The target is a carbonic anhydrase from Acidobacteriota, possibly one domain of it: MPSFQPQTKINAQPTDALVVFCSDHRFRAGIEEFLNQGLRLNENYDLLVIPGGPQCLTLVEYLPKFSWAGWRWFRFLVEAHDLKQLILVAHQDCGWYKDLPLHLHDSQEPRKRQEQDLRKAQKSLAKEFPDLNIQSYYAEYDAEGRINVEALES

The starting binder is a nanobody, with residues numbered sequentially along each chain shown: QVQLVESGGGLVQAGGSLRLSCAASGRTFSTYNMGWFRQAPGKEREFVAAIQWNGRSTYYADSVKGRFTISRDNAKNTVYLQMNSLKPEDTAVYYCAAIQTFLPDLLRKSAKYWGQGTQVTVSS

Predicted structure:
Amino acid sequence: MPSFQPQTKINAQPTDALVVFCSDHRFRAGIEEFLNQGLRLNENYDLLVIPGGPQCLTLVEYLPKFSWAGWRWFRFLVEAHDLKQLILVAHQDCGWYKDLPLHLHDSQEPRKRQEQDLRKAQKSLAKEFPDLNIQSYYAEYDAEGRINVEALES
Amino acid sequence: QVQLVESGGGLVQAGGSLRLSCAASGRTFSTYNMGWFRQAPGKEREFVAAIQWNGRSTYYADSVKGRFTISRDNAKNTVYLQMNSLKPEDTAVYYCAAIQTFLPDLLRKSAKYWGQGTQVTVSS
């Protein structure tokens, strides 16, 4: 049978980190550079990548089926790997937030809505997993397409 | 909550060495990056060294590179600062900190828990 054999071998190192970010492809490489070179994770992290990213942890109030699915996957990963680090990344110009009902947030500005959701997720996570180091970030781009990743106050 | 207690400070002659220890209690020590900061009288608290939660990466202030070494022992919930070739300019209160974000620009700003400090005095 025909096959393809990548030159890269399996990473056998255990991971202590889970990263949650949006499926928007425009940010993927920049966020990965931030994770590996900025945070020095060196590809040693699990990923949960879905539309809206970290919002999957807050949708219990709005869209419970989506939130329960996100929480189901999240709990599995945290427990199966004894995770110590959780990294939540929201990004500018997120299509998922354009699809949400406007009345679900205190502000119509997309970044403020995303920050509200991150604060809710952090509170819920701190309750259930008090030993996790939880970090939140916001990725944006300038007119030249350069990506900047800003740490959010937790 | 994480409680941090520094020890190992004291008086030493220039050119000498000291080893600071920071013992952690409370939640799991291994979930935090750890750092050492120092504050001389009349000055702002400044960064000295940091080590990633897994021990794989470190940062040092330029003023201490090559002289100071940070290390951690997660089994003992302890972080260390080995200080060699001490100078009078190293005189300060040294603080241990648990750091949330392992980024050079945010090491101080993301320090979530602090120890009470230990005095290091380097005489001429």
């Amino acid at each position: 049978m025909p096959s393809f054999q990548p030159q890269t071998k399996i990473n056998a190192q255990p991971t202590d980190a889970l990263v949650v970010f949006c499926s928007d492809h425009r940010f993927r490489a920049g966020i990965e550079e931030f994770l590996n070179q900025g945070l020095r994770l060196n590809e040693n992290y699990d990923l949960l990548v879905i539309p809206g990213g970290p919002q999957c942890l807050t949708l219990v109030e709005y869209l419970p089926k989506f939130s329960w699915a996100g929480w189901r996957w999240f709990r599995f990963l945290v427990e199966a790997h004894d995770l110590k680090q959780l990294i939540l990344v929201a990004h500018q110009d997120c299509g998922w937030y354009k699809d949400l009902p406007l009345h679900l947030h205190d502000s119509q500005e997309p970044r403020k809505r995303q920050e509200q959701d991150l604060r809710k997720a952090q509170k819920s996570l701190a309750k259930e997993f008090p030993d996790l180091n939880i970090q939140s970030y916001y990725a944006e781009y300038d007119a030249e397409g350069r990506i900047n990743v800003e740490a959010l106050e937790s | 909550q994480v409680q941090l207690v520094e020890s190992g400070g004291g008086l030493v002659q220039a050119g000498g060495s000291l080893r600071l220890s920071c013992a952690a209690s409370g939640r799991t020590f291994s979930t935090y990056n750890m750092g050492w900061f120092r504050q001389a009288p009349g000055k702002e608290r400044e960064f000295v060294a940091a080590i990633q939660w897994n021990g794989r990466s470190t940062y040092y202030a330029d003023s201490v590179k090559g002289r100071f070494t940070i290390s951690r022992d997660n089994a003992k919930n302890t972080v260390y600062l080995q200080m060699n070739s001490l100078k009078p300019e190293d005189t300060a209160v040294y603080y241990c900190a648990a750091i949330q974000t392992f980024l050079p620009d945010l090491l101080r700003k993301s320090a979530k828990y602090w120890g009470q400090g230990t005095q290091v005095t380097v005489s001429s």

All structures, and all gains, losses and ties described here, are computed rather than measured.

The first trial is L103F, in the binder's CDR3, where the leucine rests against the target's helical residues F34, G38 and L39. The variant looks like a far worse binder than the starting design in the prediction, and is dropped. It has no dependable docked position, so there are no new contacts to inspect. Since both side chains are hydrophobic, I suspect shape: a broad, rigid ring may not fit where a branched leucine does.

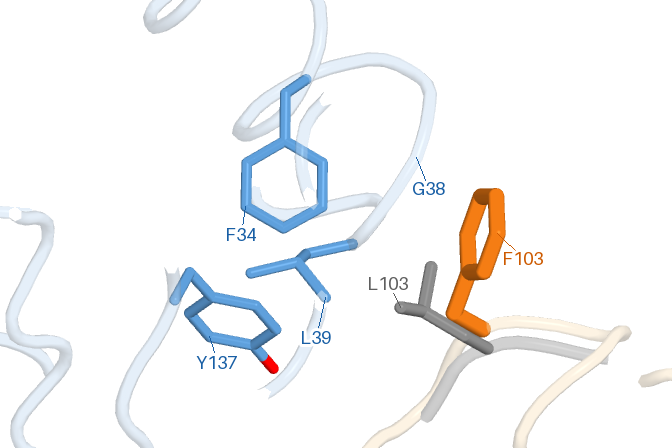
L103F beside target F34, G38, L39 and Y137, with the old side chain gray, the new one orange and the target's residues blue. Throughout, dashed lines are the polar contacts of just the one model drawn; only those that persist from model to model count as bonds in the text.

Next comes T31S in CDR1. The threonine lies against the target's K84, and its backbone hydrogen-bonds to target strand residues Q85 and N133. The swap is predicted to render the binder more potent, and this becomes the best design so far. Serine keeps both backbone bonds and adds a hydrogen bond to the backbone of target D131, while the binder's Y32 settles against N133. Removing the branching methyl probably lets the loop seat a little better.

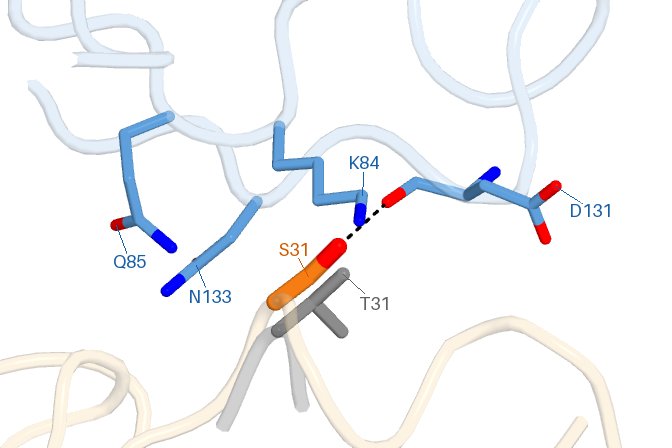
T31S with target K84, Q85, D131 and N133.

S57H/T101S/D105G changes a CDR2 serine lying against the target's R40, a CDR3 threonine against its Y137, and a CDR3 aspartate with no lasting contact. The binder comes out stickier in the model, and all three swaps are carried forward. H57 still leans on R40, G105 stays clear of the target, and S101 now hydrogen-bonds to Y137. That bond is an attractive explanation, but the gain belongs to the three swaps together.

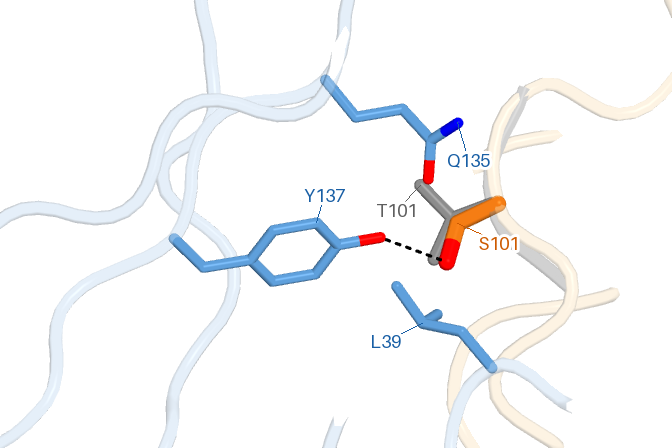
T101S with target L39, Q135 and Y137.

S31L/H57W/L103Q replaces the serine bonded to target Q85, N133 and D131, the histidine on R40, and the leucine on the helical patch. Predicted affinity falls far below that of the best design so far, and the variant is discarded. The model cannot place it reliably. A polar amide seems a poor partner for the target's F34 and L39, although the added bulk at binder positions 31 and 57 could also contribute.

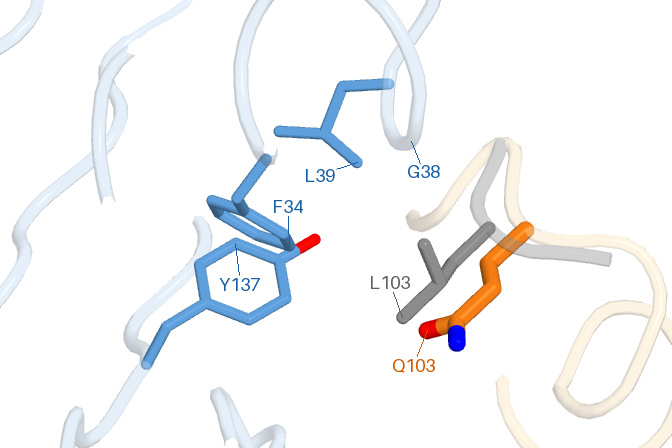
L103Q, overlaid on the earlier design's pose, with target F34, G38, L39 and Y137.

In S31G/Y32F/F102L, the same serine goes, along with a CDR1 tyrosine that grazes target N133 and a CDR3 phenylalanine lying against R40. The predicted outcome is a loss of affinity, so none is kept. G31 holds only the backbone bond to N133, L102 loses steady contact, and the binder's Q52 lets go of the target's L39 backbone. F32 does rest on N133, and binder R27 gains a bond to the D131 backbone. Those additions apparently cannot offset a more flexible CDR1 and the missing ring beside R40.

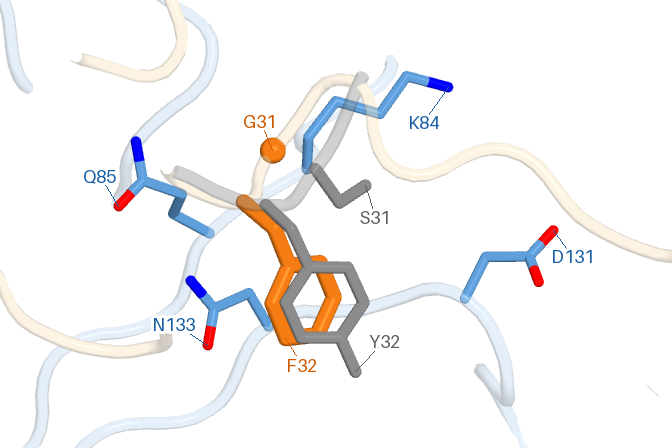
S31G and Y32F with target K84, Q85, D131 and N133.

S30R/Y59E/L106F touches all three loops. S30 only brushes the target's K84, Y59 hydrogen-bonds to its R40, and L106 sits against its A151. The computed consequence is roughly preserved binding, and the best design so far stands. R30 finds no regular partner, E59 forms a salt bridge with R40, and F106 reaches both A151 and E153. An exposed salt bridge must pay for displacing water, which may be why it brings no evident advantage here.

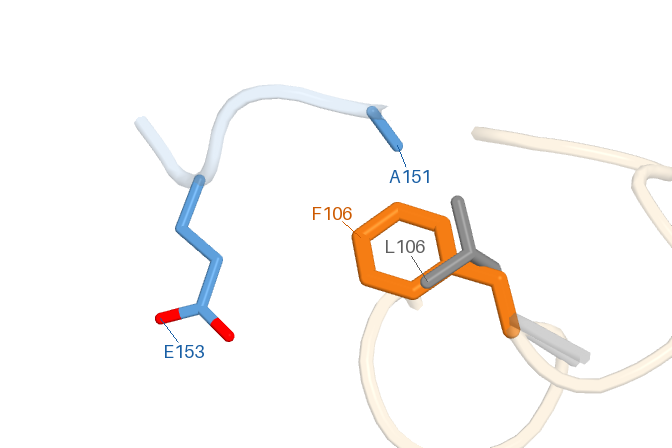
L106F with target A151 and E153.

Then we have W53Y/P104E. The CDR2 tryptophan hydrogen-bonds to the target's D16 and lies against D16, L41 and Q85, while the CDR3 proline just skims G38. This variant looks like a better binder than the best design so far in the prediction, and takes its place. Y53 retains the D16 bond and the contacts with D16 and Q85, exchanging L41 for K84. E104 makes no persistent contact. The slimmer ring may suit this largely polar spot, but removing proline could also relax CDR3, and the two effects cannot be separated.

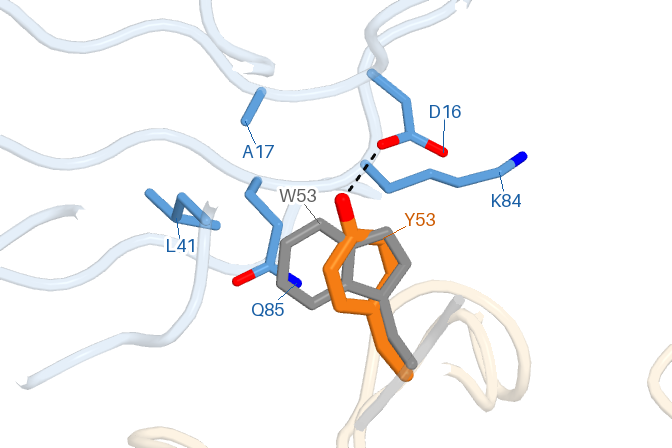
W53Y with target D16, A17, L41, K84 and Q85.

T28V alters a CDR1 threonine that rests on the target's D131. It renders the binder neither more nor less potent in the calculation, and is not adopted. Valine makes the same contact. The two side chains are nearly the same shape, so the hydroxyl seems to contribute little.

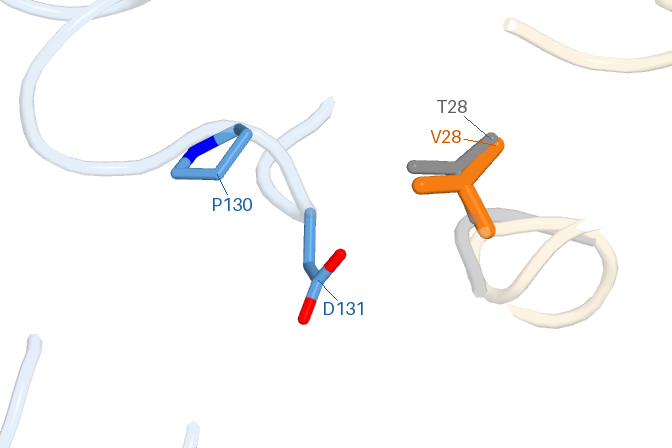
T28V with target P130 and D131.

R27N/Q100Y takes out the CDR1 arginine that lies against target D131 and forms a salt bridge with it. It also replaces a CDR3 glutamine whose backbone bonds to target N133 and Q135 and whose side chain bonds to the I134 backbone. The binder is predicted to be much less sticky, and both swaps are left behind. N27 hardly reaches D131, and Y100 keeps the two backbone bonds but loses the one to I134. Either loss could matter. Glutamine's flexible amide is well suited to meeting the backbone of a strand, a job that tyrosine apparently cannot take over.

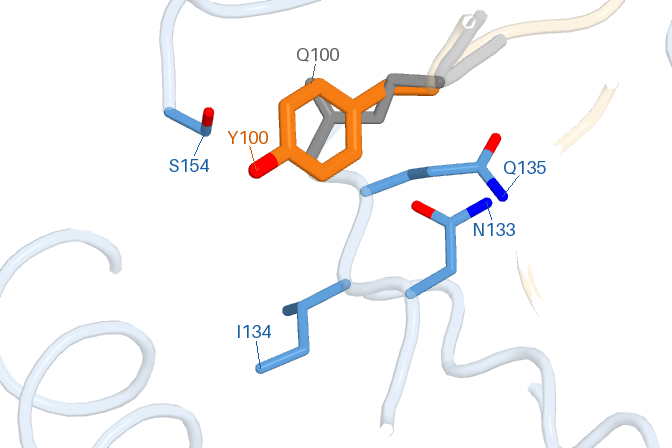
Q100Y with target N133, I134, Q135 and S154.

S101R replaces the CDR3 serine that hydrogen-bonds to the target's Y137. Computed affinity drops sharply relative to the best design so far, which stays as it is. No convincing complex emerges. Threonine and serine both dock here, so a long, charged side chain probably cannot be accommodated so close to the target's strands.

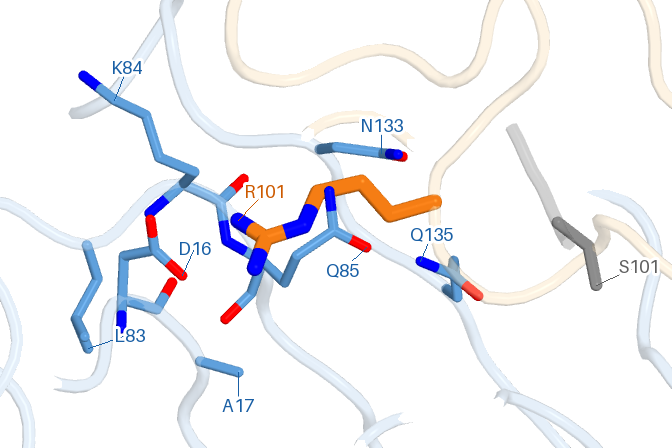
S101R, overlaid on the earlier design's pose, with target D16, K84, Q85, N133 and Q135.

Y32W/F102R/L103Y changes three packing residues of the binder: Y32 on target N133, F102 on R40, and L103 on F34 and G38. The prediction is a large loss of affinity, and the set is rejected. Its binding position is too uncertain to read contacts from. Tyrosine at 103 may repeat the trouble seen with phenylalanine, and R102 would bring a positive charge near the target's R40. The larger ring at 32 cannot be judged separately.

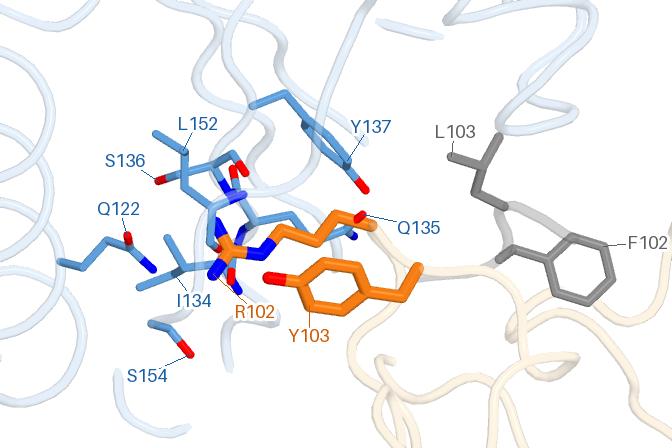
L103Y and F102R, overlaid on the earlier design's pose, with target I134, Q135, S136, Y137 and S154.

Y53N/Q100D/F102W swaps the tyrosine on target D16, K84 and Q85, the glutamine bonded along N133 to Q135, and the phenylalanine on R40. The expected consequence is greatly weakened binding, and nothing is carried forward. Again the model finds no trustworthy arrangement. Asparagine offers much less packing surface, aspartate cannot donate a hydrogen bond as glutamine does, and tryptophan needs extra room. Any of these might be responsible.

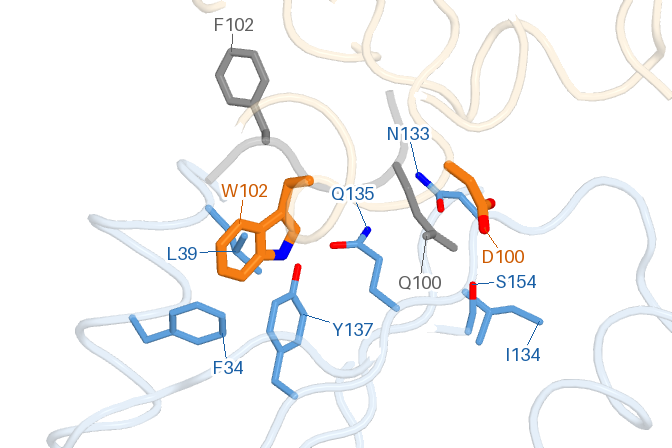
F102W and Q100D, overlaid on the earlier design's pose, with target F34, L39, N133, I134, Q135 and Y137.

S31T/Y53D/Y59F restores threonine at the position touching target K84, Q85, D131 and N133. It also replaces two CDR2 tyrosines, which hydrogen-bond to D16 and R40 respectively. The modelled variant looks like a much poorer binder than the best design so far, and is set aside without a credible docked structure. D53 would put a negative charge beside the target's D16, F59 lacks the hydroxyl that bonds to R40, and T31 reverses an earlier gain, so the costs may well add up.

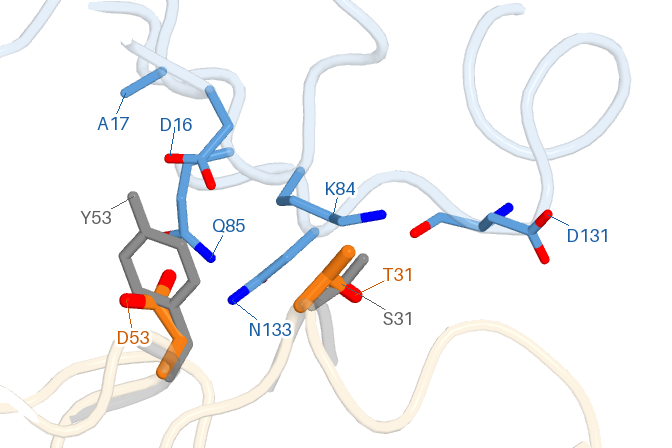
S31T and Y53D, overlaid on the earlier design's pose, with target D16, K84, Q85, D131 and N133.

S31E/F102L/L106F again changes that CDR1 serine, together with the phenylalanine on target R40 and a leucine now only glancing A151. The swaps are predicted to render the binder far less potent, and are not kept. No placement on the target is well supported. E31 could be repelled by the target's D131, and F102L appeared in an earlier loss. L106F is the weaker suspect, having been part of a neutral set.

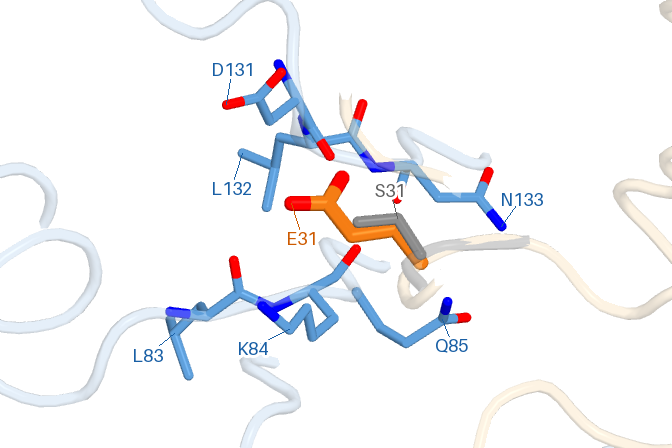
S31E, overlaid on the earlier design's pose, with target K84, Q85, D131 and N133.

Y53L, on its own, removes the ring that lies against target D16, K84 and Q85 and the hydroxyl that bonds to D16. In the model the binder is about as sticky as before, and tyrosine stays. L53 still touches K84 and Q85, while its binder neighbors take over D16, N54 with a hydrogen bond and R56 with a salt bridge. The binder's S31 loses its backbone bond to Q85. Position 53 therefore seems not to need a ring, provided it supplies some packing and D16 finds another partner.

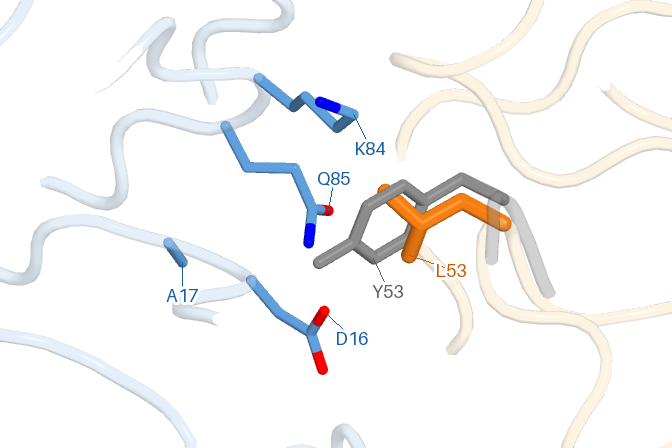
Y53L with target D16, A17, K84 and Q85.

R27K/S31H/L106Y changes the arginine paired with target D131, the serine beside K84, Q85, D131 and N133, and the leucine at the edge of A151. Predicted affinity roughly matches that of the best design so far, which is retained. K27 has no stable contact, but H31 keeps all the serine's hydrogen bonds and lies against both K84 and D131, and Y106 rests on A151. So position 31 can take a larger residue, and the R27 salt bridge appears dispensable, at least alongside these possibly compensating swaps.

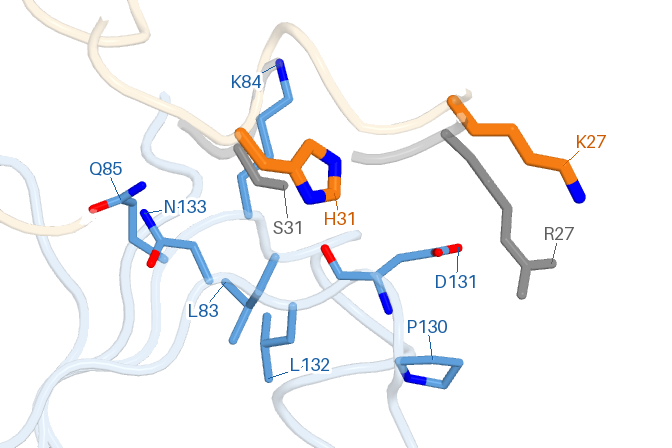
S31H and R27K with target K84, Q85, P130, D131 and N133.

S31T/Y53W/H57D returns two positions to their starting residues, replacing the serine bonded to target Q85, N133 and D131 and the tyrosine on D16, K84 and Q85. It also changes the histidine against R40. The predicted outcome is lower affinity, and the set is not taken up. T31 keeps the serine's contacts, W53 trades K84 for L41, D57 adds a salt bridge to R40, and the binder's Y59 now also leans on R40. These contacts do not explain the decline, although it agrees with the earlier gains from T31S and W53Y/P104E.

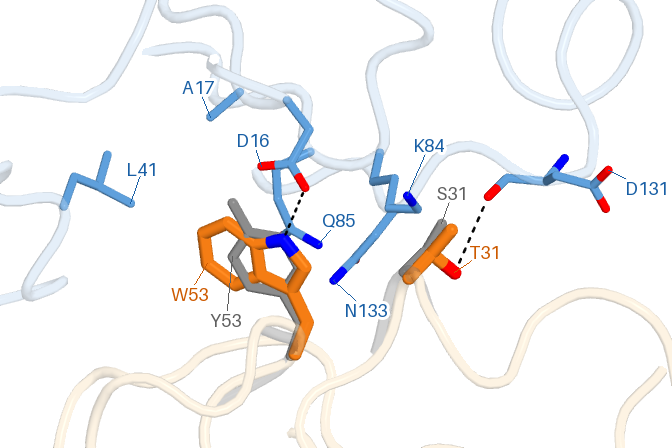
S31T and Y53W with target D16, L41, K84, Q85, D131 and N133.

The best design overall carries T31S/W53Y/S57H/T101S/P104E/D105G. It is predicted to bind far better than the starting nanobody, though confidence in its modelled interface is only moderate.

Its sequence is: QVQLVESGGGLVQAGGSLRLSCAASGRTFSSYNMGWFRQAPGKEREFVAAIQYNGRHTYYADSVKGRFTISRDNAKNTVYLQMNSLKPEDTAVYYCAAIQSFLEGLLRKSAKYWGQGTQVTVSS

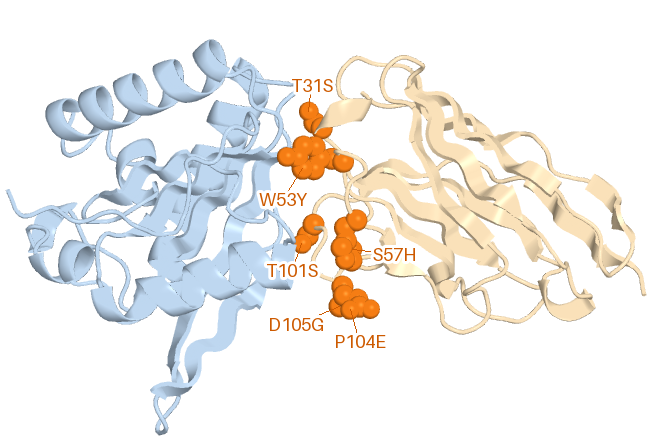
The final complex, with the target pale blue, the binder pale orange and the side chains that differ from the start as orange spheres.

What the predictions favor against this target is a binder that hydrogen-bonds along its strands while covering the helical patch and the neighboring R40. The binder's positions 31 and 100 supply backbone bonds to target Q85, N133 and Q135, with Y32 resting on N133. Serine is preferred at 31, with histidine tolerated in one combination, and glutamine at 100 adds a bond to the I134 backbone. Position 101 favors a small hydroxyl-bearing residue facing Y137, and 103 favors leucine against F34 and G38.

Around the target's R40, the favored design keeps Q52, H57, Y59 and F102 on the binder. Every set that replaced F102 fared worse, though it was never changed alone. Binder position 53 works with tyrosine or leucine against target K84 and Q85, with D16 engaged from there or close by. Positions 27, 28, 30 and 106 look more forgiving.

The clearest things to avoid are phenylalanine at 103 and arginine at 101, each very costly by itself in the predictions. With less certainty, I would also avoid other replacements at 100 and 103, and acidic residues at 31 or 53, near the target's own aspartates. Nor would I count on a salt bridge to R40, since neither set that introduced one improved predicted binding.